A minibinder against hemerythrin

The target was hemerythrin from Themiste dyscrita: GFPIPDPYCWDISFRTFYTIVDDEHKTLFNGILLLSQADNADHLNELRRCTGKHFLNEQQLMQASQYAGYAEHKKAHDDFIHKLDTWDGDVTYAKNWLVNHIKTIDFKYRGKI

The starting design was a 63-residue minibinder: QTVRARLFARYLLTPEEFRSFERFLALKRRGDEEGIAAFPSDILIFLKRLYMAYEEMERAARQ

Predicted complex (target, then binder):
């Protein structure tokens, strides 16, 4: 796996070079940080909302370009949404998931969408 | 460590991405705009953005 930033915050190593995507990723880092500081319904609901919107936006980019990895990428997105919808308080999982999703799965679409 | 090596490591470039970027740099250095324009457009957009990051790292390394 990749190192988890501490403090938990987006940094330049997470750049996908798609500005809108990078900005949305910053919001997700902040949402997970807030959830880690206080695991309450407001923070979880906001993270869920931002994550859902971001995943739909990213998937639209993949679909518009007919990206060959779309199905596998969507599966990863759907699995994380399910985790948020059945939230069990495992913030460490969410922190790891976002970091590794960006650097392994998102990085694959560079130059293809 | 060269700026190219740091770029490769920072952004986890695949060998193919790195080879494309090095070809882009060579074309850029000799002003071969036709060669640059021959990249597929999605790849070219990414290479141009990567080039901006490379230039920033080069300037910083010369401080």
């Amino acid at each position: 796996g990749f190192p988890i930033p501490d403090p938990y915050c987006w940094d330049i190593s997470f750049r996908t070079f798609y500005t809108i995507v990078d900005d949305e990723h910053k919001t997700l880092f902040n949402g997970i940080l807030l959830l880690s500081q206080a695991d309450n319904a407001d923070h979880l609901n906001e993270l869920r909302r931002c994550t859902g919107k971001h995943f739909l936006n990213e998937q639209q980019l993949m679909q518009a370009s007919q990206y060959a990895g779309y199905a596998e990428h969507k599966k990863a997105h759907d699995d994380f949404i399910h985790k948020l919808d059945t939230w069990d308080g495992d913030v460490t999982y969410a922190k790891n998931w976002l970091v590794n999703h960006i650097k392994t799965i998102d990085f694959k679409y560079r130059g293809k969408i | 460590q060269t700026v190219r090596a740091r770029l490769f490591a920072r952004y986890l470039l695949t060998p193919e991405e790195f080879r494309s970027f090095e070809r882009f740099l060579a074309l850029k250095r000799r002003g071969d705009e036709e060669g640059i324009a021959a990249f597929p457009s999605d790849i070219l957009i990414f290479l141009k953005r990567l080039y901006m990051a490379y230039e920033e790292m080069e300037r910083a390394a010369r401080q």

The site combined target residues I12, S13, R15 and F17 with the target's C-terminal end, notably the loop from R110 to I113. Binder residues Y11, F46, R49, L50 and A53 gathered around target F17, while target R110 formed a salt bridge with binder E17 and hydrogen bonds with the binder backbone at Y11 and L12. All structures and binding effects here were model predictions, and experiments might show otherwise.

The first round paired Y11F with I43T, and the predicted hold on the target was neither tighter nor looser. Without its hydroxyl, the ring at binder position 11 stayed on target F17 but exchanged target R15 for I12. Binder T43 kept the backbone pairing with target G111 and added a side-chain hydrogen bond to it, while binder A53 left target F17. The starting sequence remained the working design.

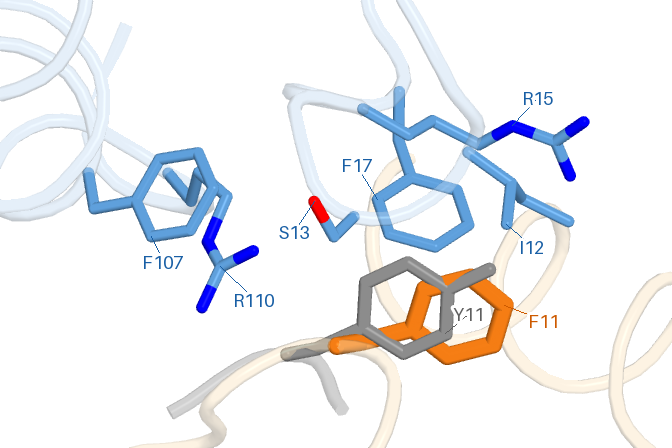
Y11F near target I12, S13, R15, F17, F107 and R110, with the old side chain gray, the new one orange and target residues blue. The close-ups each come from a single predicted structure, whose polar contacts are dashed; a bond that most other predictions lack is treated as absent in the text.

L12G, D42E and F46Y, when placed in the working design, shifted predicted binding very unfavorably. Binder L12 had rested against target F2, K103 and F107, D42 against target K112, and F46 against target F17, R110 and G111. The variant could not be placed reliably, so its contacts offered no explanation, and it was dropped.

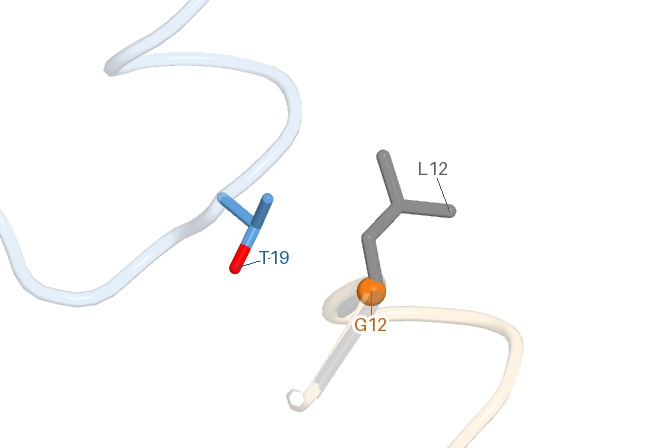
L12G near target T19, with the old binder laid onto the new pose.

The E17V and F46E mutations severely compromised predicted affinity. No dependable complex emerged, but valine could not preserve the salt bridge to target R110, and glutamate put a charge where an aromatic ring had met target F17. Either could have been costly, and neither was kept.

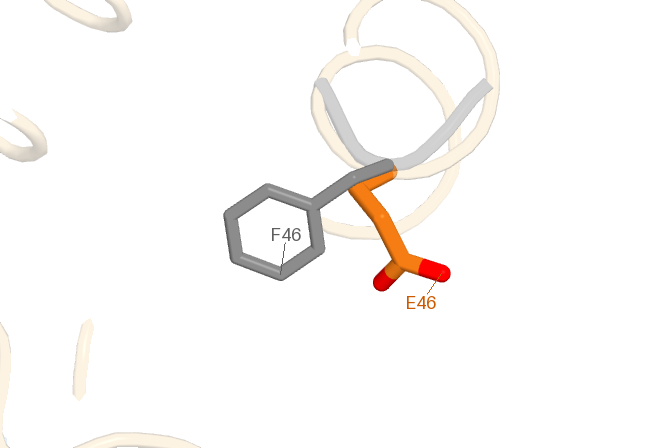
F46E, with the old binder laid onto the new pose.

In the mutant carrying R10N, E17Y and F46E, modelled binding was greatly diminished, and the set was discarded. Its position on the target was uncertain. The same salt bridge and aromatic ring were sacrificed, along with the arginine that had lain against target I12 and S13, so the blame could not be apportioned.

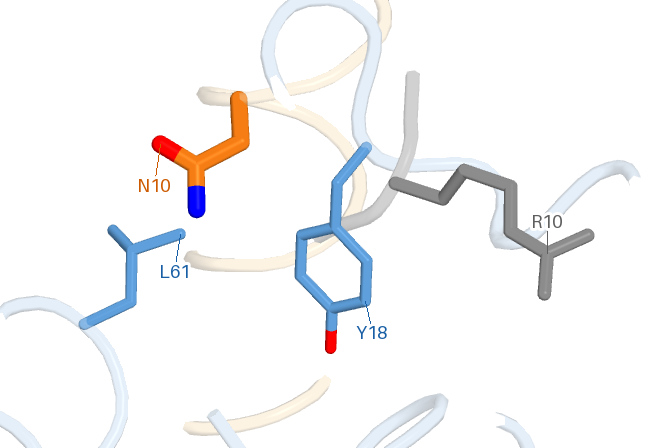
R10N near target Y18 and L61, with the old binder laid onto the new pose.

In silico, the affinity of the L13H and I43Q variant declined steeply relative to the working design, which was retained. Binder L13 had only grazed target R110, and I43 had bonded to target G111 through its backbone. These contacts did not explain so large a loss, and no trustworthy new arrangement was found.

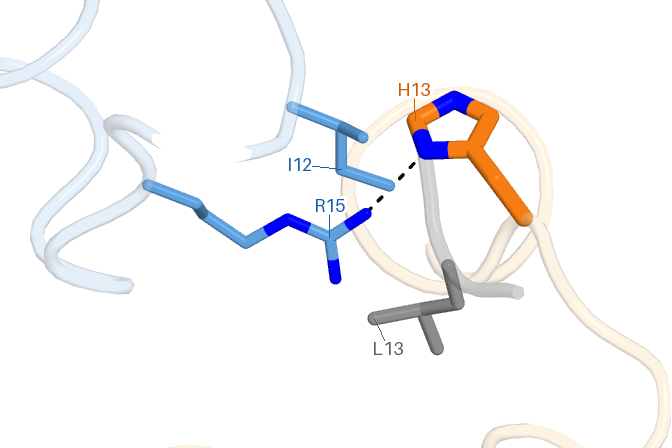
L13H near target I12 and R15, with the old binder laid onto the new pose.

The binder bearing D42K, I43T and F46Y was predicted to stick far better than the working design, and replaced it. Where aspartate had touched only target K112, the longer lysine also reached target S65 and I113. Binder T43 again added a hydrogen bond to the backbone of target G111. Binder Y46 preserved the ring's packing and gained a hydrogen bond to target R110. Hydroxyls plausibly suited this loop because loops often leave polar groups available for pairing. No single mutation could be credited, although I43T had brought no gain alongside Y11F.

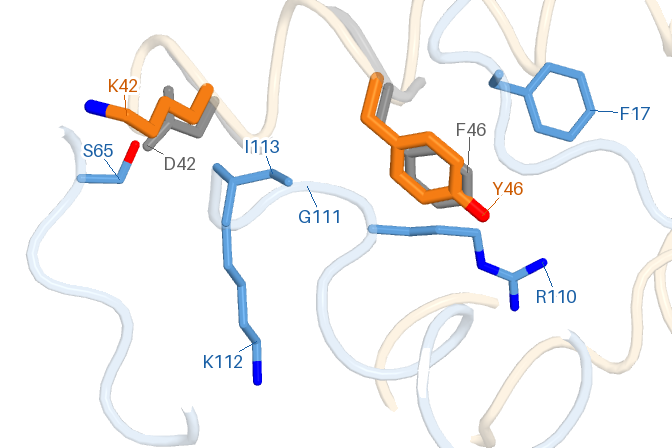
F46Y and D42K among target F17, S65, R110, G111, K112 and I113.

The next round combined L12G with R49Q, and the predicted hold became tighter. Glycine gave up leucine's packing against target F2, K103 and F107 but kept the backbone hydrogen bond to target R110. Glutamine, like arginine, lay against target F17 and bonded to its backbone. Elsewhere, binder Y11 gained target I12 and binder E16 formed a salt bridge with target K112, while binder K42 left target S65 and A53 left target F17. A more flexible loop may have let the binder settle differently. Both mutations were carried forward. L12G and F46Y had now each appeared in an improvement, which cast suspicion on D42E, or on the particular combination, in the second round.

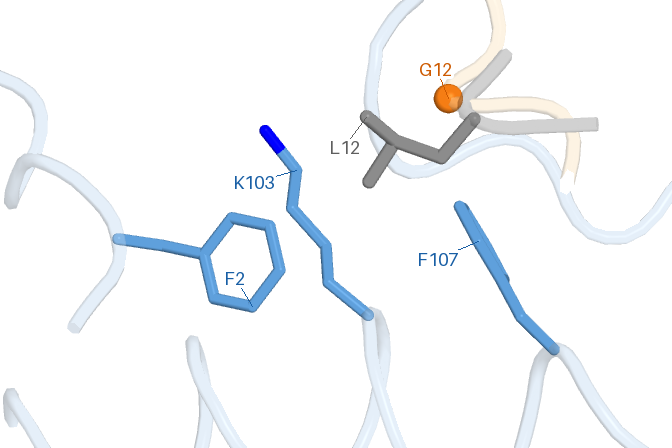
L12G beside target F2, K103 and F107.

Introducing I36M and A60E left computed binding about where it was. Neither position engaged the target consistently before or after, although binder Y11 lost its contact with target I12. The pair was not adopted.

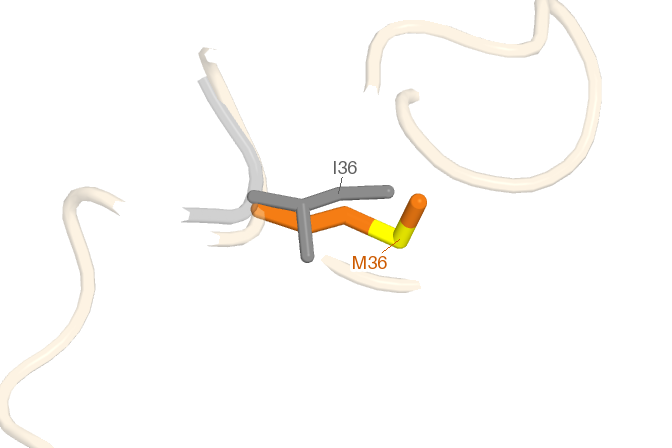
A close view of I36M.

Together, A9R, E17I and Y46F compromised predicted affinity and were set aside. Binder position 9 stayed out of steady contact. Isoleucine merely brushed target R110, where glutamate had formed a salt bridge, and phenylalanine kept the ring's packing without the hydrogen bond to that arginine. The binder regained contacts from K42 to target S65 and from A53 to target F17, but lost those from Y11 to target I12 and from E16 to target K112. Weaker polar pairing was a likely cause.

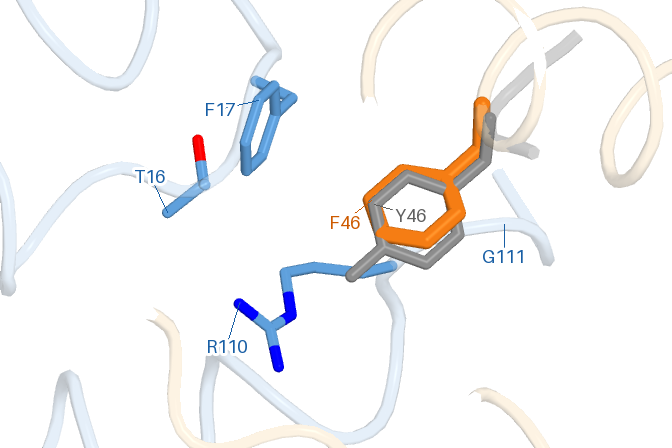
Y46F beside target T16, F17, R110 and G111.

For the K42F, T43S and Y46F mutant, modelled binding was diminished, so the working design stood. Binder F42 touched target S65 as well as K112 and I113, but the side-chain hydrogen bonds from binder positions 43 and 46 disappeared. Serine also has a hydroxyl, so threonine's branching may have helped orient its own toward target G111.

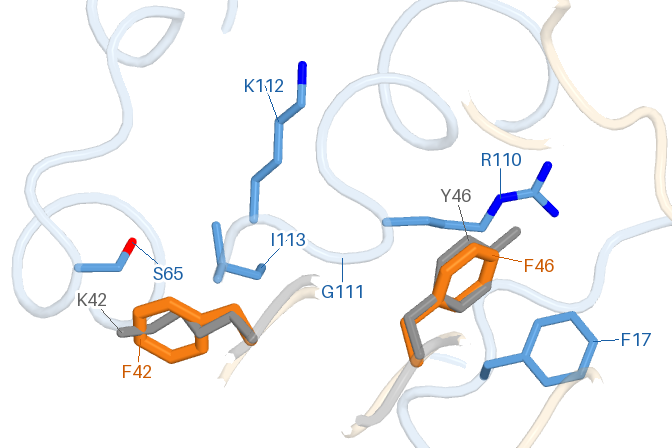
K42F and Y46F among target F17, S65, R110, G111, K112 and I113.

With E17Y and Y46H, computed affinity fell far below that of the working design, and the pair was rejected. Both original side chains had packed against and bonded to target R110. Removing the acid while shrinking the ring may have undermined that arrangement, but the modelled complex was too uncertain to show it.

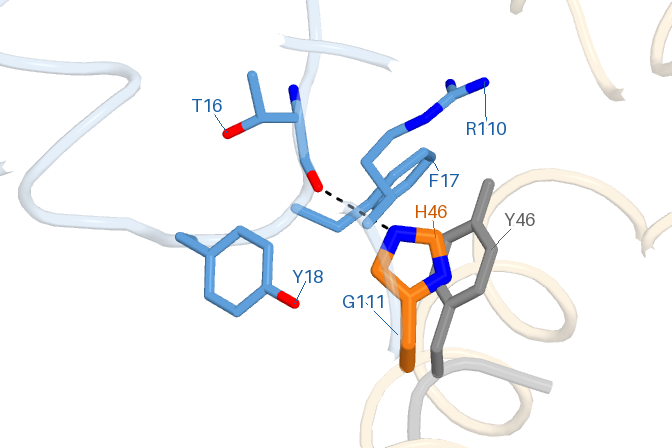
Y46H near target T16, F17, Y18, R110 and G111.

The binder bearing K42D, I45S and Y46F probably stuck less well than the working design in the prediction, and was not kept. Aspartate still touched target K112 and I113, and binder position 45 made no lasting contact in either form. The clearest loss was the tyrosine's hydrogen bond to target R110.

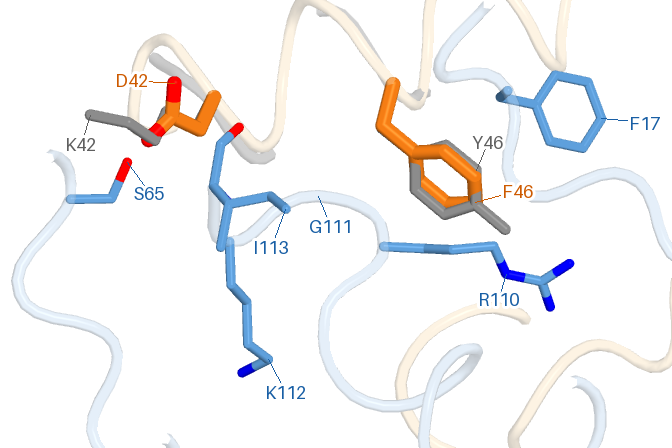
Y46F and K42D among target F17, S65, R110, G111, K112 and I113.

Another round brought A9R, K42A and Y46F, and the predicted hold was essentially unchanged. Binder R9 found no steady partner, A42 kept target K112 but lost I113, and F46 again lacked the hydrogen bond to target R110. Neither the lysine nor the tyrosine hydroxyl therefore seemed indispensable, and the earlier losses with Y46F may have depended on its companions. The working design stayed as it was.

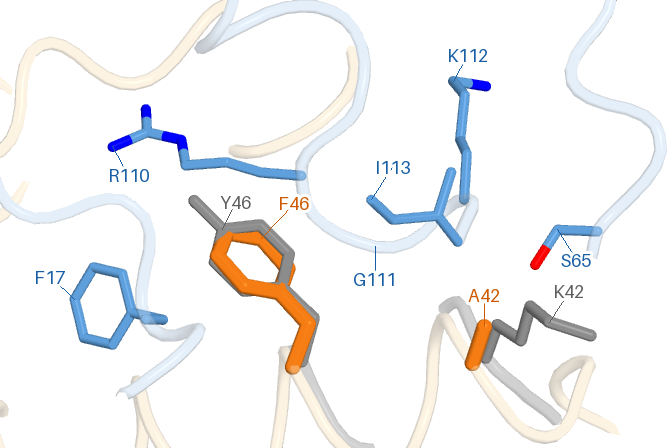
Y46F and K42A among target F17, S65, R110, G111, K112 and I113.

L13Q and E17W, placed in the working design, shifted predicted binding sharply for the worse and were discarded. Binder Q13 bonded to the backbone of target K103 and touched target F107, while binder W17 lay against target G111 and K112 with no salt bridge to R110. Binder K42 and A53 regained target S65 and F17, respectively, but binder R10 and Y11 lost target I12, and Y11 also lost target R15. The new contacts apparently could not replace the charge pair and the first helix's packing.

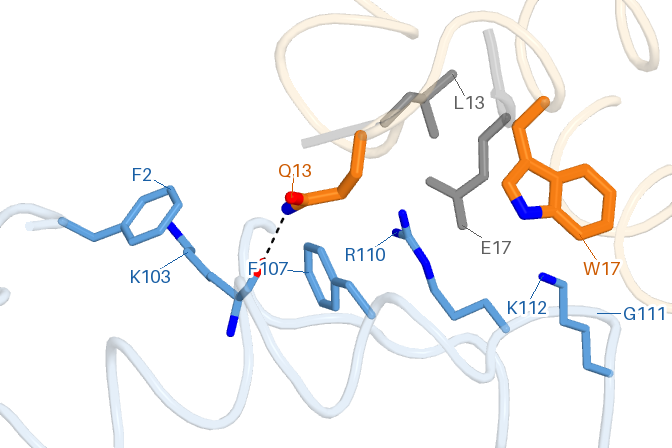
E17W and L13Q near target F2, K103, F107, R110, G111 and K112.

The A9Q, F18R and A37R mutations slightly boosted predicted affinity and entered the working design. All replaced nonpolar side chains with polar or charged ones, but none of these positions touched the target consistently before or after, so the contacts left the gain unexplained.

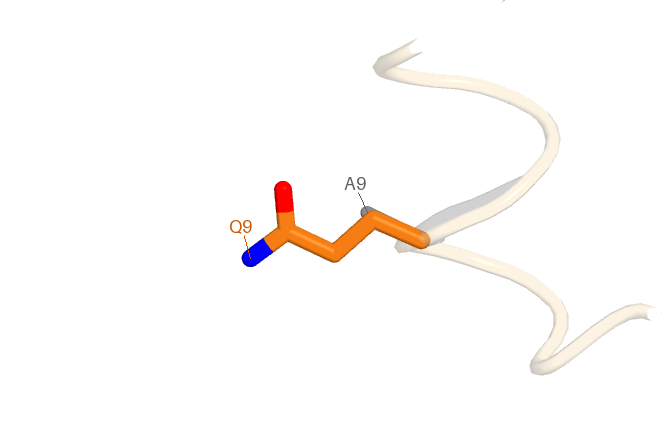
A close view of A9Q.

The best design overall carried A9Q, L12G, F18R, A37R, D42K, I43T, F46Y and R49Q. It had a confidently modelled interface and was predicted to bind far better than the start.

Its sequence was: QTVRARLFQRYGLTPEERRSFERFLALKRRGDEEGIRAFPSKTLIYLKQLYMAYEEMERAARQ

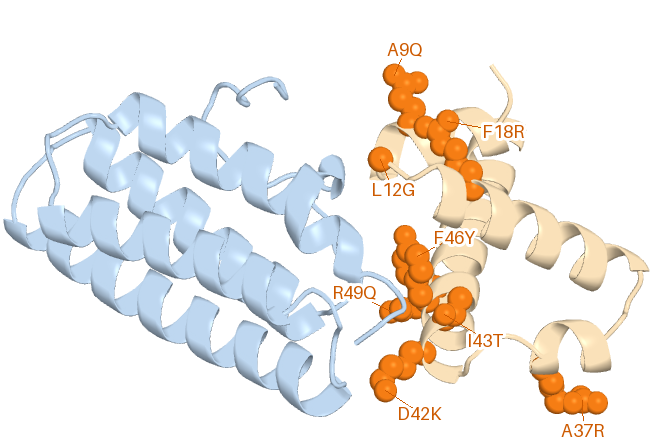
The final complex, with the target pale blue, the binder pale orange and side chains that differ from the start as orange spheres.

The predictions favored a binder that enclosed target F17 and supplied polar partners to the target's C-terminal loop. Around F17, that meant aromatic rings at binder positions 11 and 46, leucine at 50, and a side chain at 49 able to bond to the target backbone. Along the loop, it meant glutamates at binder positions 17 and 16 for target R110 and K112, respectively, threonine at 43 for target G111, and backbone hydrogen bonds from 11 and 12 to target R110. Binder position 12 could do without a side chain. Lysine at 42 and tyrosine at 46 belonged to the best combination, though alanine and phenylalanine served comparably in one variant. The predictions disfavored every variant that replaced binder E17 or L13, or put glutamate or histidine at 46, although none of those mutations was tested alone.